Engineer: Which surface does this 75-residue minibinder cover? The target is a gamma carbonic anhydrase family protein from Bdellovibrionales.

Target sequence: MILRTVRGKTPQIDPSCFIAENAVLVGDLVLGRRSSVWYNVTLRADVASIRIGDESNIQDGTVVHGTFEKYATTIGHRVTVGHMVMLHGCRIGDGCLIGMGSVIMDGALVGENSLVGAGSLITEGKIFPPRSLILGRPARRVRELNEGELRGLEESADHYLLYSSWYRPVTAEPPT

Starting binder: SREEVVEWVDEQFRLKKEGDPSISPAEFRKRAERDLAFLRKEKPDVSDEFFDLVLEVYLGETGEPDFERARRVFQ

In silico complex, binder last:
């Protein structure tokens, strides 16, 4: 990984995390237990902090930033952030899935256990309650998620725990 | 602001009715109160009394949303 201290702040990364070789981690960043950061991701906490909880995954090509002295970015526990997402100065509740190619702007809040459909644009200051299905450009809440969809969000987080385990050094197996 | 709260509430309540047109008044109130509790945490500059007023104006004693009453009160 490319790790950079800025303004006296060094990224704090739990040792259990998987971090891809070309991920860029900068400044006032905290990354929780068993979280994963995939290829070509940029987490740039130079002008505003970034906080990412446990068992969350930040997929390939995603960029996370914020706005100086105004908007930090927070990502909760067990969040899936899809490929090529732009998160800028927003708050993502626990258990959300952010569909690939989405853009989420300053001051937006995505309530826990929500699904943001691929390619969505969540505009500044939008607040979505928990268990929302969120779609469009500009995005709107379409409906509440059903029980199957809620289980799918949990399964996505579990899948990324499995996937990241394939990238860890092989440990000796106990003999039978 | 109060205006942002009313606009947000109006949108969420319309979506609940559209998504489940036969929803009972009791179930509607339960989901509405859950959503407003979430928003209260995010709007500390808006009083609890105003949130209570918004809920009362929209749902009244029946729990059936009355969008015309809300329009008359908050416009």
């Amino acid at each position: 990984m490319i790790l950079r201290t800025v303004r006296g702040k060094t990224p704090q990364i739990d040792p259990s995390c998987f971090i891809a070789e070309n991920a860029v981690l900068v400044g006032d960043l905290v990354l929780g237990r068993r979280s994963s950061v995939w290829y070509n991701v940029t987490l740039r906490a130079d002008v505003a902090s970034i906080r990412i909880g446990d068992e969350s995954n930040i997929q390939d090509g995603t960029v996370v930033h914020g706005t100086f002295e105004k908007y930090a970015t927070t990502i909760g526990h067990r969040v899936t952030v899809g490929h090529m997402v732009m998160l800028h100065g927003c708050r993502i509740g626990d258990g959300c899935l952010i569909g690939m190619g989405s853009v989420i702007m300053d001051g937006a809040l995505v309530g826990e256990n929500s699904l943001v459909g691929a390619g969505s644009l969540i505009t500044e200051g939008k607040i979505f309650p928990p268990r929302s299905l969120i779609l469009g450009r500009p995005a709107r809440r379409v409906r509440e998620l059903n029980e199957g969809e809620l289980r799918g969000l949990e399964e996505s987080a579990d899948h990324y725990l499995l996937y990241s385990s394939w990238y860890r050094p092989v440990t000796a197996e106990p003999p039978t | 602001s109060r205006e942002e709260v009313v606009e947000w509430v109006d949108e969420q309540f319309r979506l609940k009715k559209e998504g489940d047109p036969s929803i009972s008044p009791a179930e509607f109130r339960k989901r509405a109160e859950r959503d407003l509790a979430f928003l209260r945490k995010e709007k500390p500059d808006v009083s609890d009394e105003f949130f209570d007023l918004v809920l009362e104006v929209y749902l009244g004693e029946t729990g059936e949303p009355d969008f015309e009453r809300a329009r008359r009160v908050f416009q």

Analyst: Its first two helices cover a largely hydrophobic loop patch, including the target's L109 and I127 to P130, and a neighbouring charged strand running from R140 to E144. All structures and binding effects here are computed predictions, not measurements.

Engineer: Does K to M at position 16 leave binding intact?

Analyst: Yes, and it is predicted to improve it. On helix 1, the binder's K16 puts a positive charge beside the target's R141. Methionine makes no lasting contact, so the benefit probably comes from relieving that repulsion. The binder's R31 also gains a salt bridge to the target's E144. This mutant becomes the current lead.

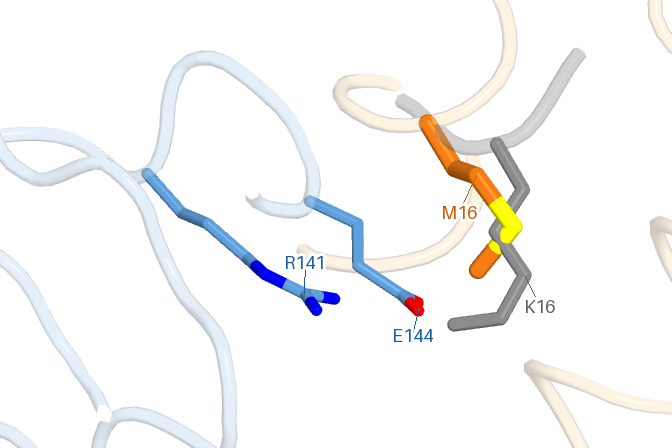
K to M at position 16 near the target's R141 and E144, with the old side chain gray, the new one orange and target residues blue. Throughout, dashed lines are the polar contacts of just the one model drawn; the text follows the consensus of the predictions, so the two can differ.

Engineer: In what direction, if any, would D to F at position 35 move binding?

Analyst: Sharply downward, in the prediction. D35, on helix 2, rests against the target's P129 and forms a salt bridge with its R141. Phenylalanine is bulky and uncharged, and the mutant has no reliable bound arrangement to inspect.

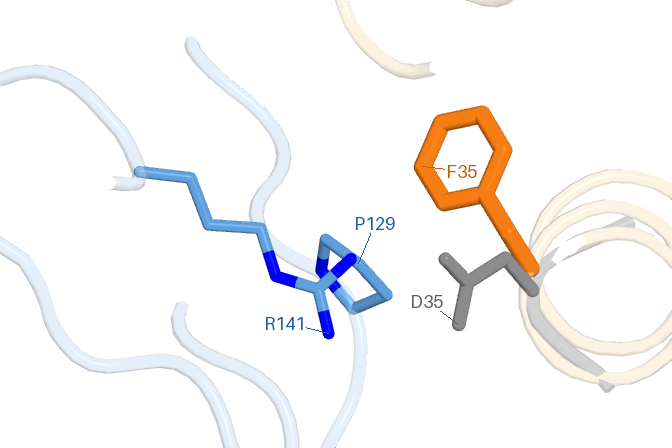
D to F at position 35, laid onto the earlier design's pose, with the target's P129 and R141.

Engineer: Does the smaller swap, D to T at position 35, give better affinity than the current lead has?

Analyst: No, far poorer predicted affinity. Threonine still touches the target's P129 but loses the salt bridge to R141, which suggests that filling the space is not enough.

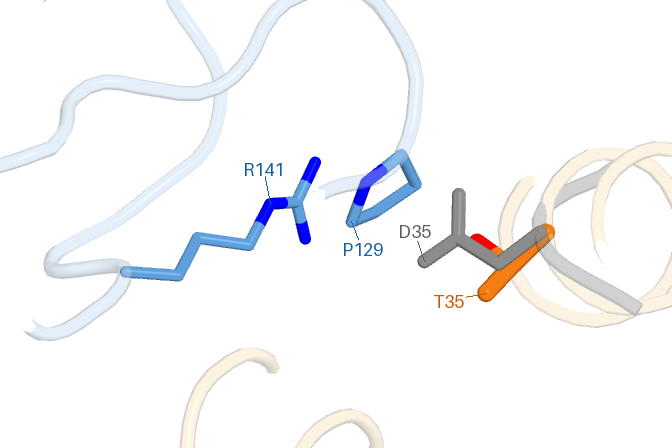
D to T at position 35, with the target's P129 and R141.

Engineer: Does the mutant with F to V at position 38 retain less affinity?

Analyst: Yes, it is expected to retain less. From helix 2, the F38 ring lies across the target's L109, G111, P129 and P130. Valine reaches only P130, so it is probably too short to cover this hydrophobic patch.

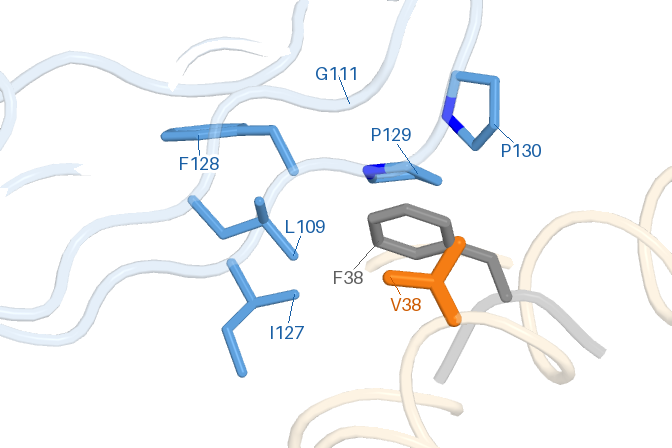
F to V at position 38, with the target's L109, G111 and I127 to P130.

Engineer: How does E to I at position 42 look for binding?

Analyst: Unremarkable, with predicted binding about unchanged. E42, further along helix 2, pairs with the target's R91 and leans on L109. Isoleucine gives up the salt bridge but touches both L109 and I127, plausibly an even trade. The current lead keeps glutamate.

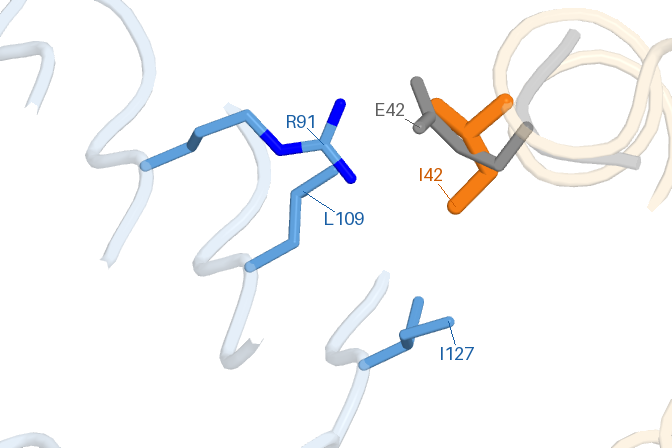
E to I at position 42, with the target's R91, L109 and I127.

Engineer: Does binding survive F to P at position 38?

Analyst: No, it is predicted to suffer badly, and the binder finds no dependable placement. Proline removes the ring that covers the target's loops. It also lacks the backbone NH that a helix needs, so it may distort helix 2.

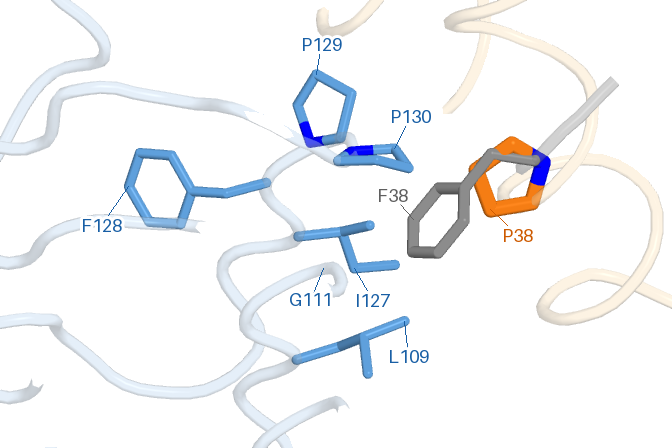
F to P at position 38, with the target's L109, G111 and I127 to P130.

Engineer: Which way, if any, would R to L at position 34 move binding?

Analyst: Downward, as modelled. R34, on helix 2, forms a salt bridge with the target's E144, though it also sits near the positive R131. Leucine holds no steady contact. Losing the attraction apparently costs more than escaping the repulsion gains.

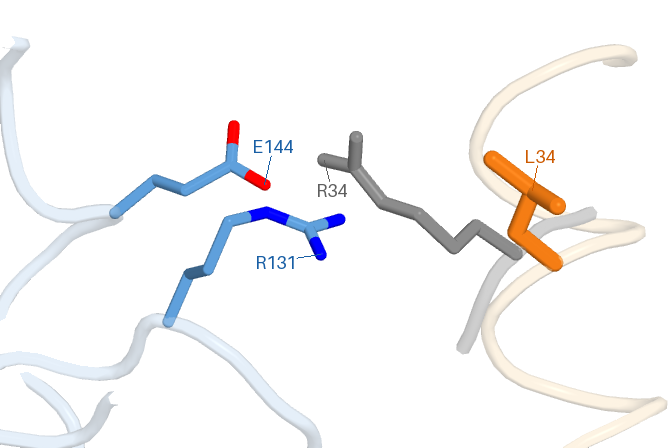
R to L at position 34, with the target's R131 and E144.

Engineer: Does W to L at position 8 give better affinity than the current lead has?

Analyst: No, much poorer computed affinity, with no trustworthy bound structure. W8, on helix 1, hydrogen-bonds to the backbone of the target's I127 and lies against I127 and P129. Leucine offers neither the ring NH nor the broad flat face, and this swap cannot tell us which matters more.

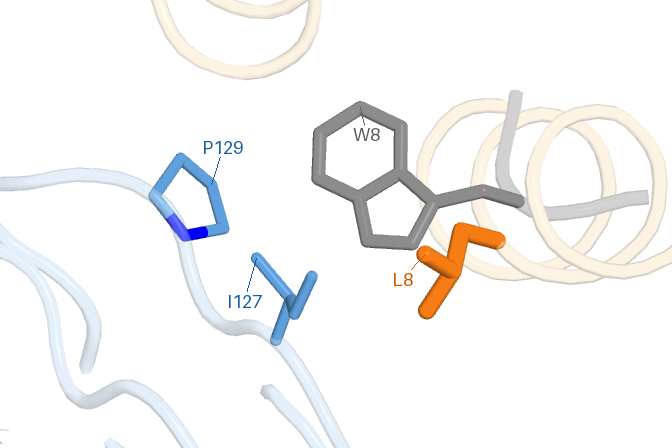
W to L at position 8, with the target's I127 and P129.

Engineer: Does the mutant with L to A at position 15 retain less affinity?

Analyst: No, it is predicted to hold more. In the current lead, L15 on helix 1 only grazes the target's R140, R141 and V142, and alanine still brushes the latter two. The contacts don't explain the gain, though alanine does favor helices. This mutant is now the current lead, carrying A15 and M16.

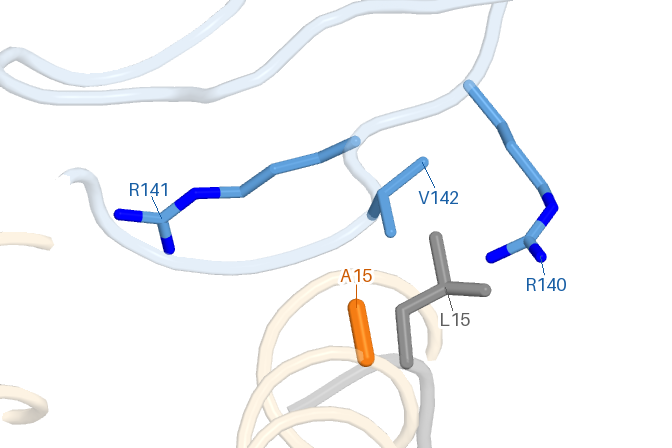
L to A at position 15, with the target's R140, R141 and V142.

Engineer: How does E to R at position 42 look?

Analyst: Poor; modelled binding deteriorates. Arginine keeps the contact with the target's L109, but the salt bridge to R91 gives way to a pairing of like charges. Since neutral isoleucine is tolerated here, repulsion is the likely problem.

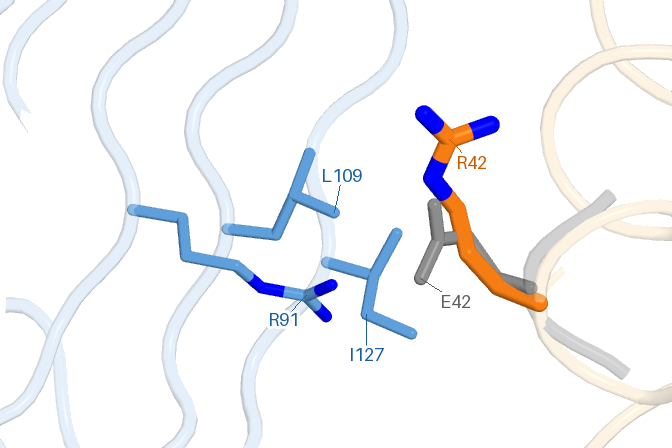
E to R at position 42, with the target's R91, L109 and I127.

Engineer: Does D to Y at position 35 leave binding intact?

Analyst: No, it severely impairs predicted binding. As with phenylalanine, no convincing complex emerges. Tyrosine adds a hydroxyl, but it still replaces the small acid facing the target's R141 with a large neutral ring.

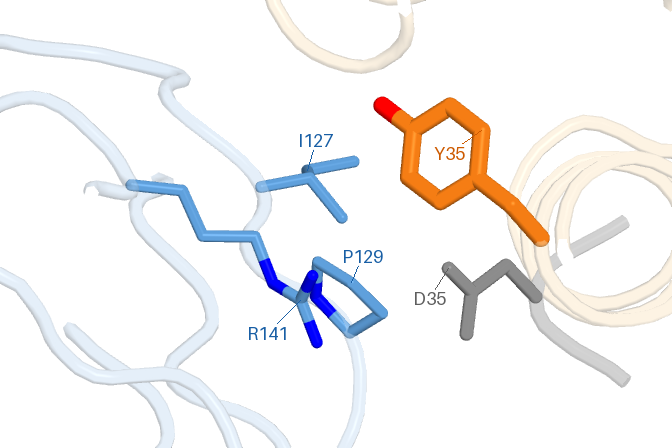
D to Y at position 35, with the target's I127, P129 and R141.

Engineer: In what direction would M to N at position 16 move binding?

Analyst: No real direction; the prediction stays put. Asparagine adds a hydrogen bond to the target's R141, where methionine has no stable partner, yet brings no clear gain. That fits the idea that shedding lysine's charge is what counts. M16 stays.

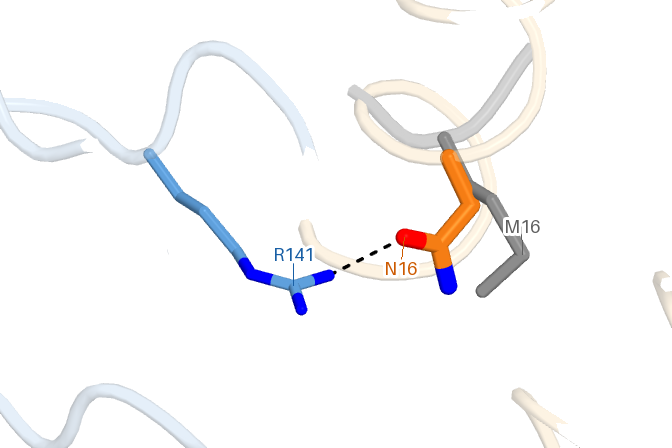
M to N at position 16, with the target's R141.

Engineer: Does R to S at position 31 give better affinity?

Analyst: No, about equal predicted affinity. R31, on helix 2, lies against the target's E144 and forms a salt bridge with it. Serine hydrogen-bonds to the same glutamate, which may be enough here. The current lead keeps R31.

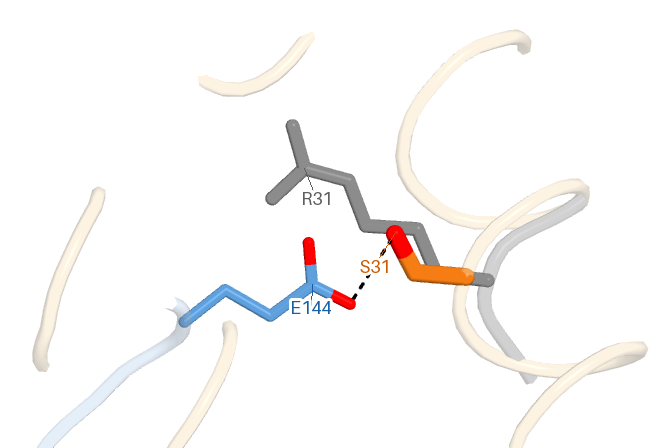
R to S at position 31, with the target's E144.

Engineer: Does the mutant with D to Q at position 35 retain less affinity?

Analyst: Yes, far less is expected. Glutamine is polar and still meets the target's P129, but its neutral amide cannot form the salt bridge with R141. Polarity alone seems insufficient.

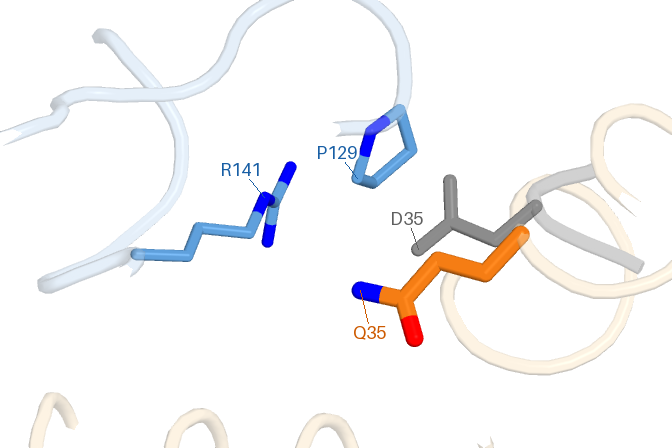
D to Q at position 35, with the target's P129 and R141.

Engineer: How does R to K at position 34 look?

Analyst: Poor; computed binding weakens. Lysine stays near the target's positive R131 and, like leucine, loses the salt bridge to E144. Arginine's longer reach and broad guanidinium group may be what let it engage that glutamate.

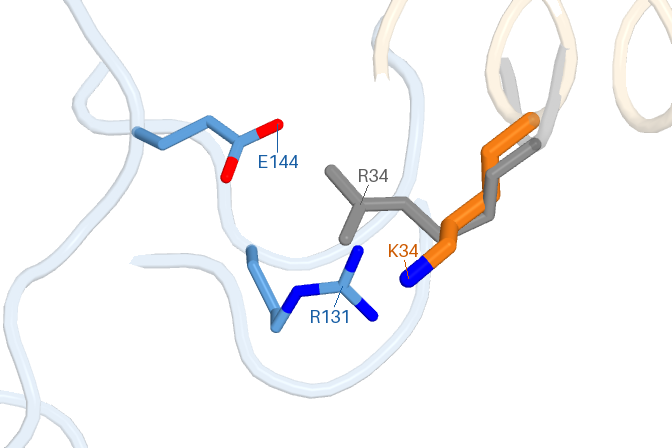
R to K at position 34, with the target's R131 and E144.

Engineer: Does Q to M at position 12 leave binding intact?

Analyst: Yes, and the prediction improves. Q12, on helix 1, only skims the target's I127, P129 and R141 in the current lead. Methionine settles against P129 and R141, and the binder's E18 gains a salt bridge to the target's R140. Either change could contribute. This mutant becomes the current lead.

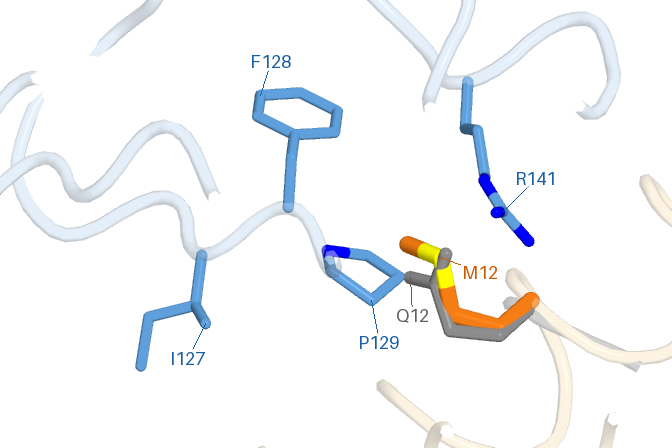
Q to M at position 12, with the target's I127, F128, P129 and R141.

Engineer: Which way would M to N at position 12 move binding?

Analyst: Neither way, as modelled. Asparagine makes only glancing contact with the target's P129 and R141, and the binder's E11 replaces E18 as the partner of R140. So methionine's closer packing is not essential, and the contacts leave unclear why glutamine does less well. M12 stays.

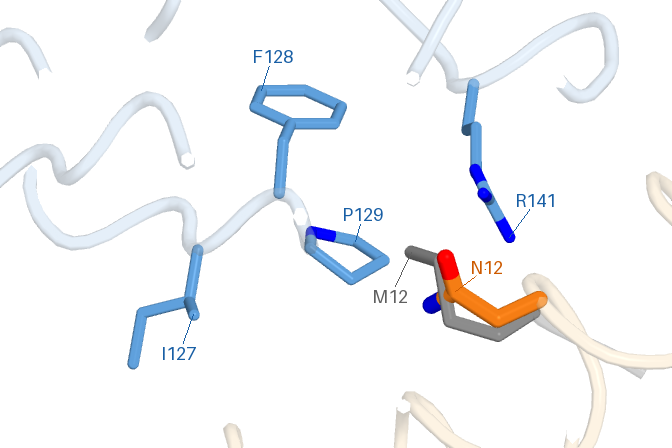
M to N at position 12, with the target's I127, F128, P129 and R141.

Engineer: Does D to N at position 35 give better affinity than the current lead has?

Analyst: No, far poorer predicted affinity. Asparagine has nearly the shape of aspartate and keeps the contact with the target's P129, but the salt bridge to R141 is gone. The binder's A15 and E18 also lose contacts along that strand. So close a substitute is the clearest hint that the negative charge itself matters.

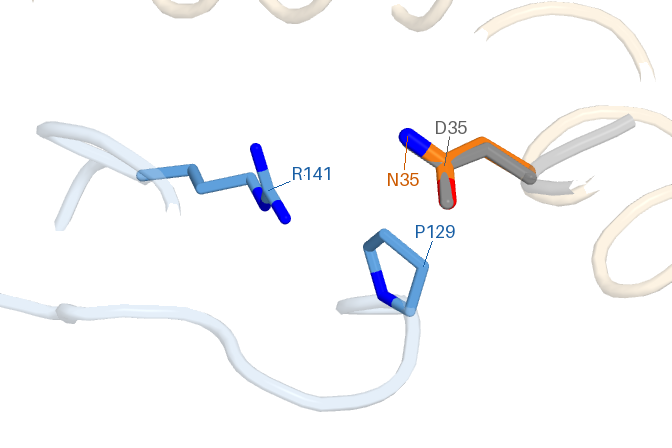
D to N at position 35, with the target's P129 and R141.

Engineer: Which design comes out best overall?

Analyst: The one carrying K to M at position 16, L to A at position 15 and Q to M at position 12, all on helix 1. It is predicted to bind far better than the starting design, with a confidently modelled interface.

Final binder: SREEVVEWVDEMFRAMKEGDPSISPAEFRKRAERDLAFLRKEKPDVSDEFFDLVLEVYLGETGEPDFERARRVFQ

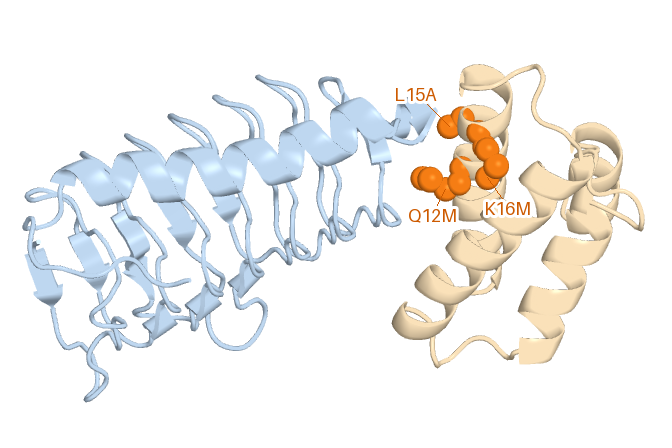
The whole final complex, with the target pale blue, the binder pale orange and the side chains that differ from the start as orange spheres.

Engineer: What does this target want from a binder?

Analyst: The predictions favor large aromatics on its loops: tryptophan at binder position 8, bonded to the target's I127 backbone, and phenylalanine at 38, spread from L109 to P130. Along the strand, they favor aspartate at 35 for the target's R141 and arginine at 34 for its E144.

The other binder positions tested allow more freedom. Methionine or asparagine suits 12 and 16, alanine does better than leucine at 15, arginine or serine serves at 31, and glutamate or isoleucine at 42. The predictions argue against shrinking the aromatics, putting proline at 38, neutralizing 35, replacing R34 even with lysine, or placing a positive charge at 16 or 42, beside the target's arginines.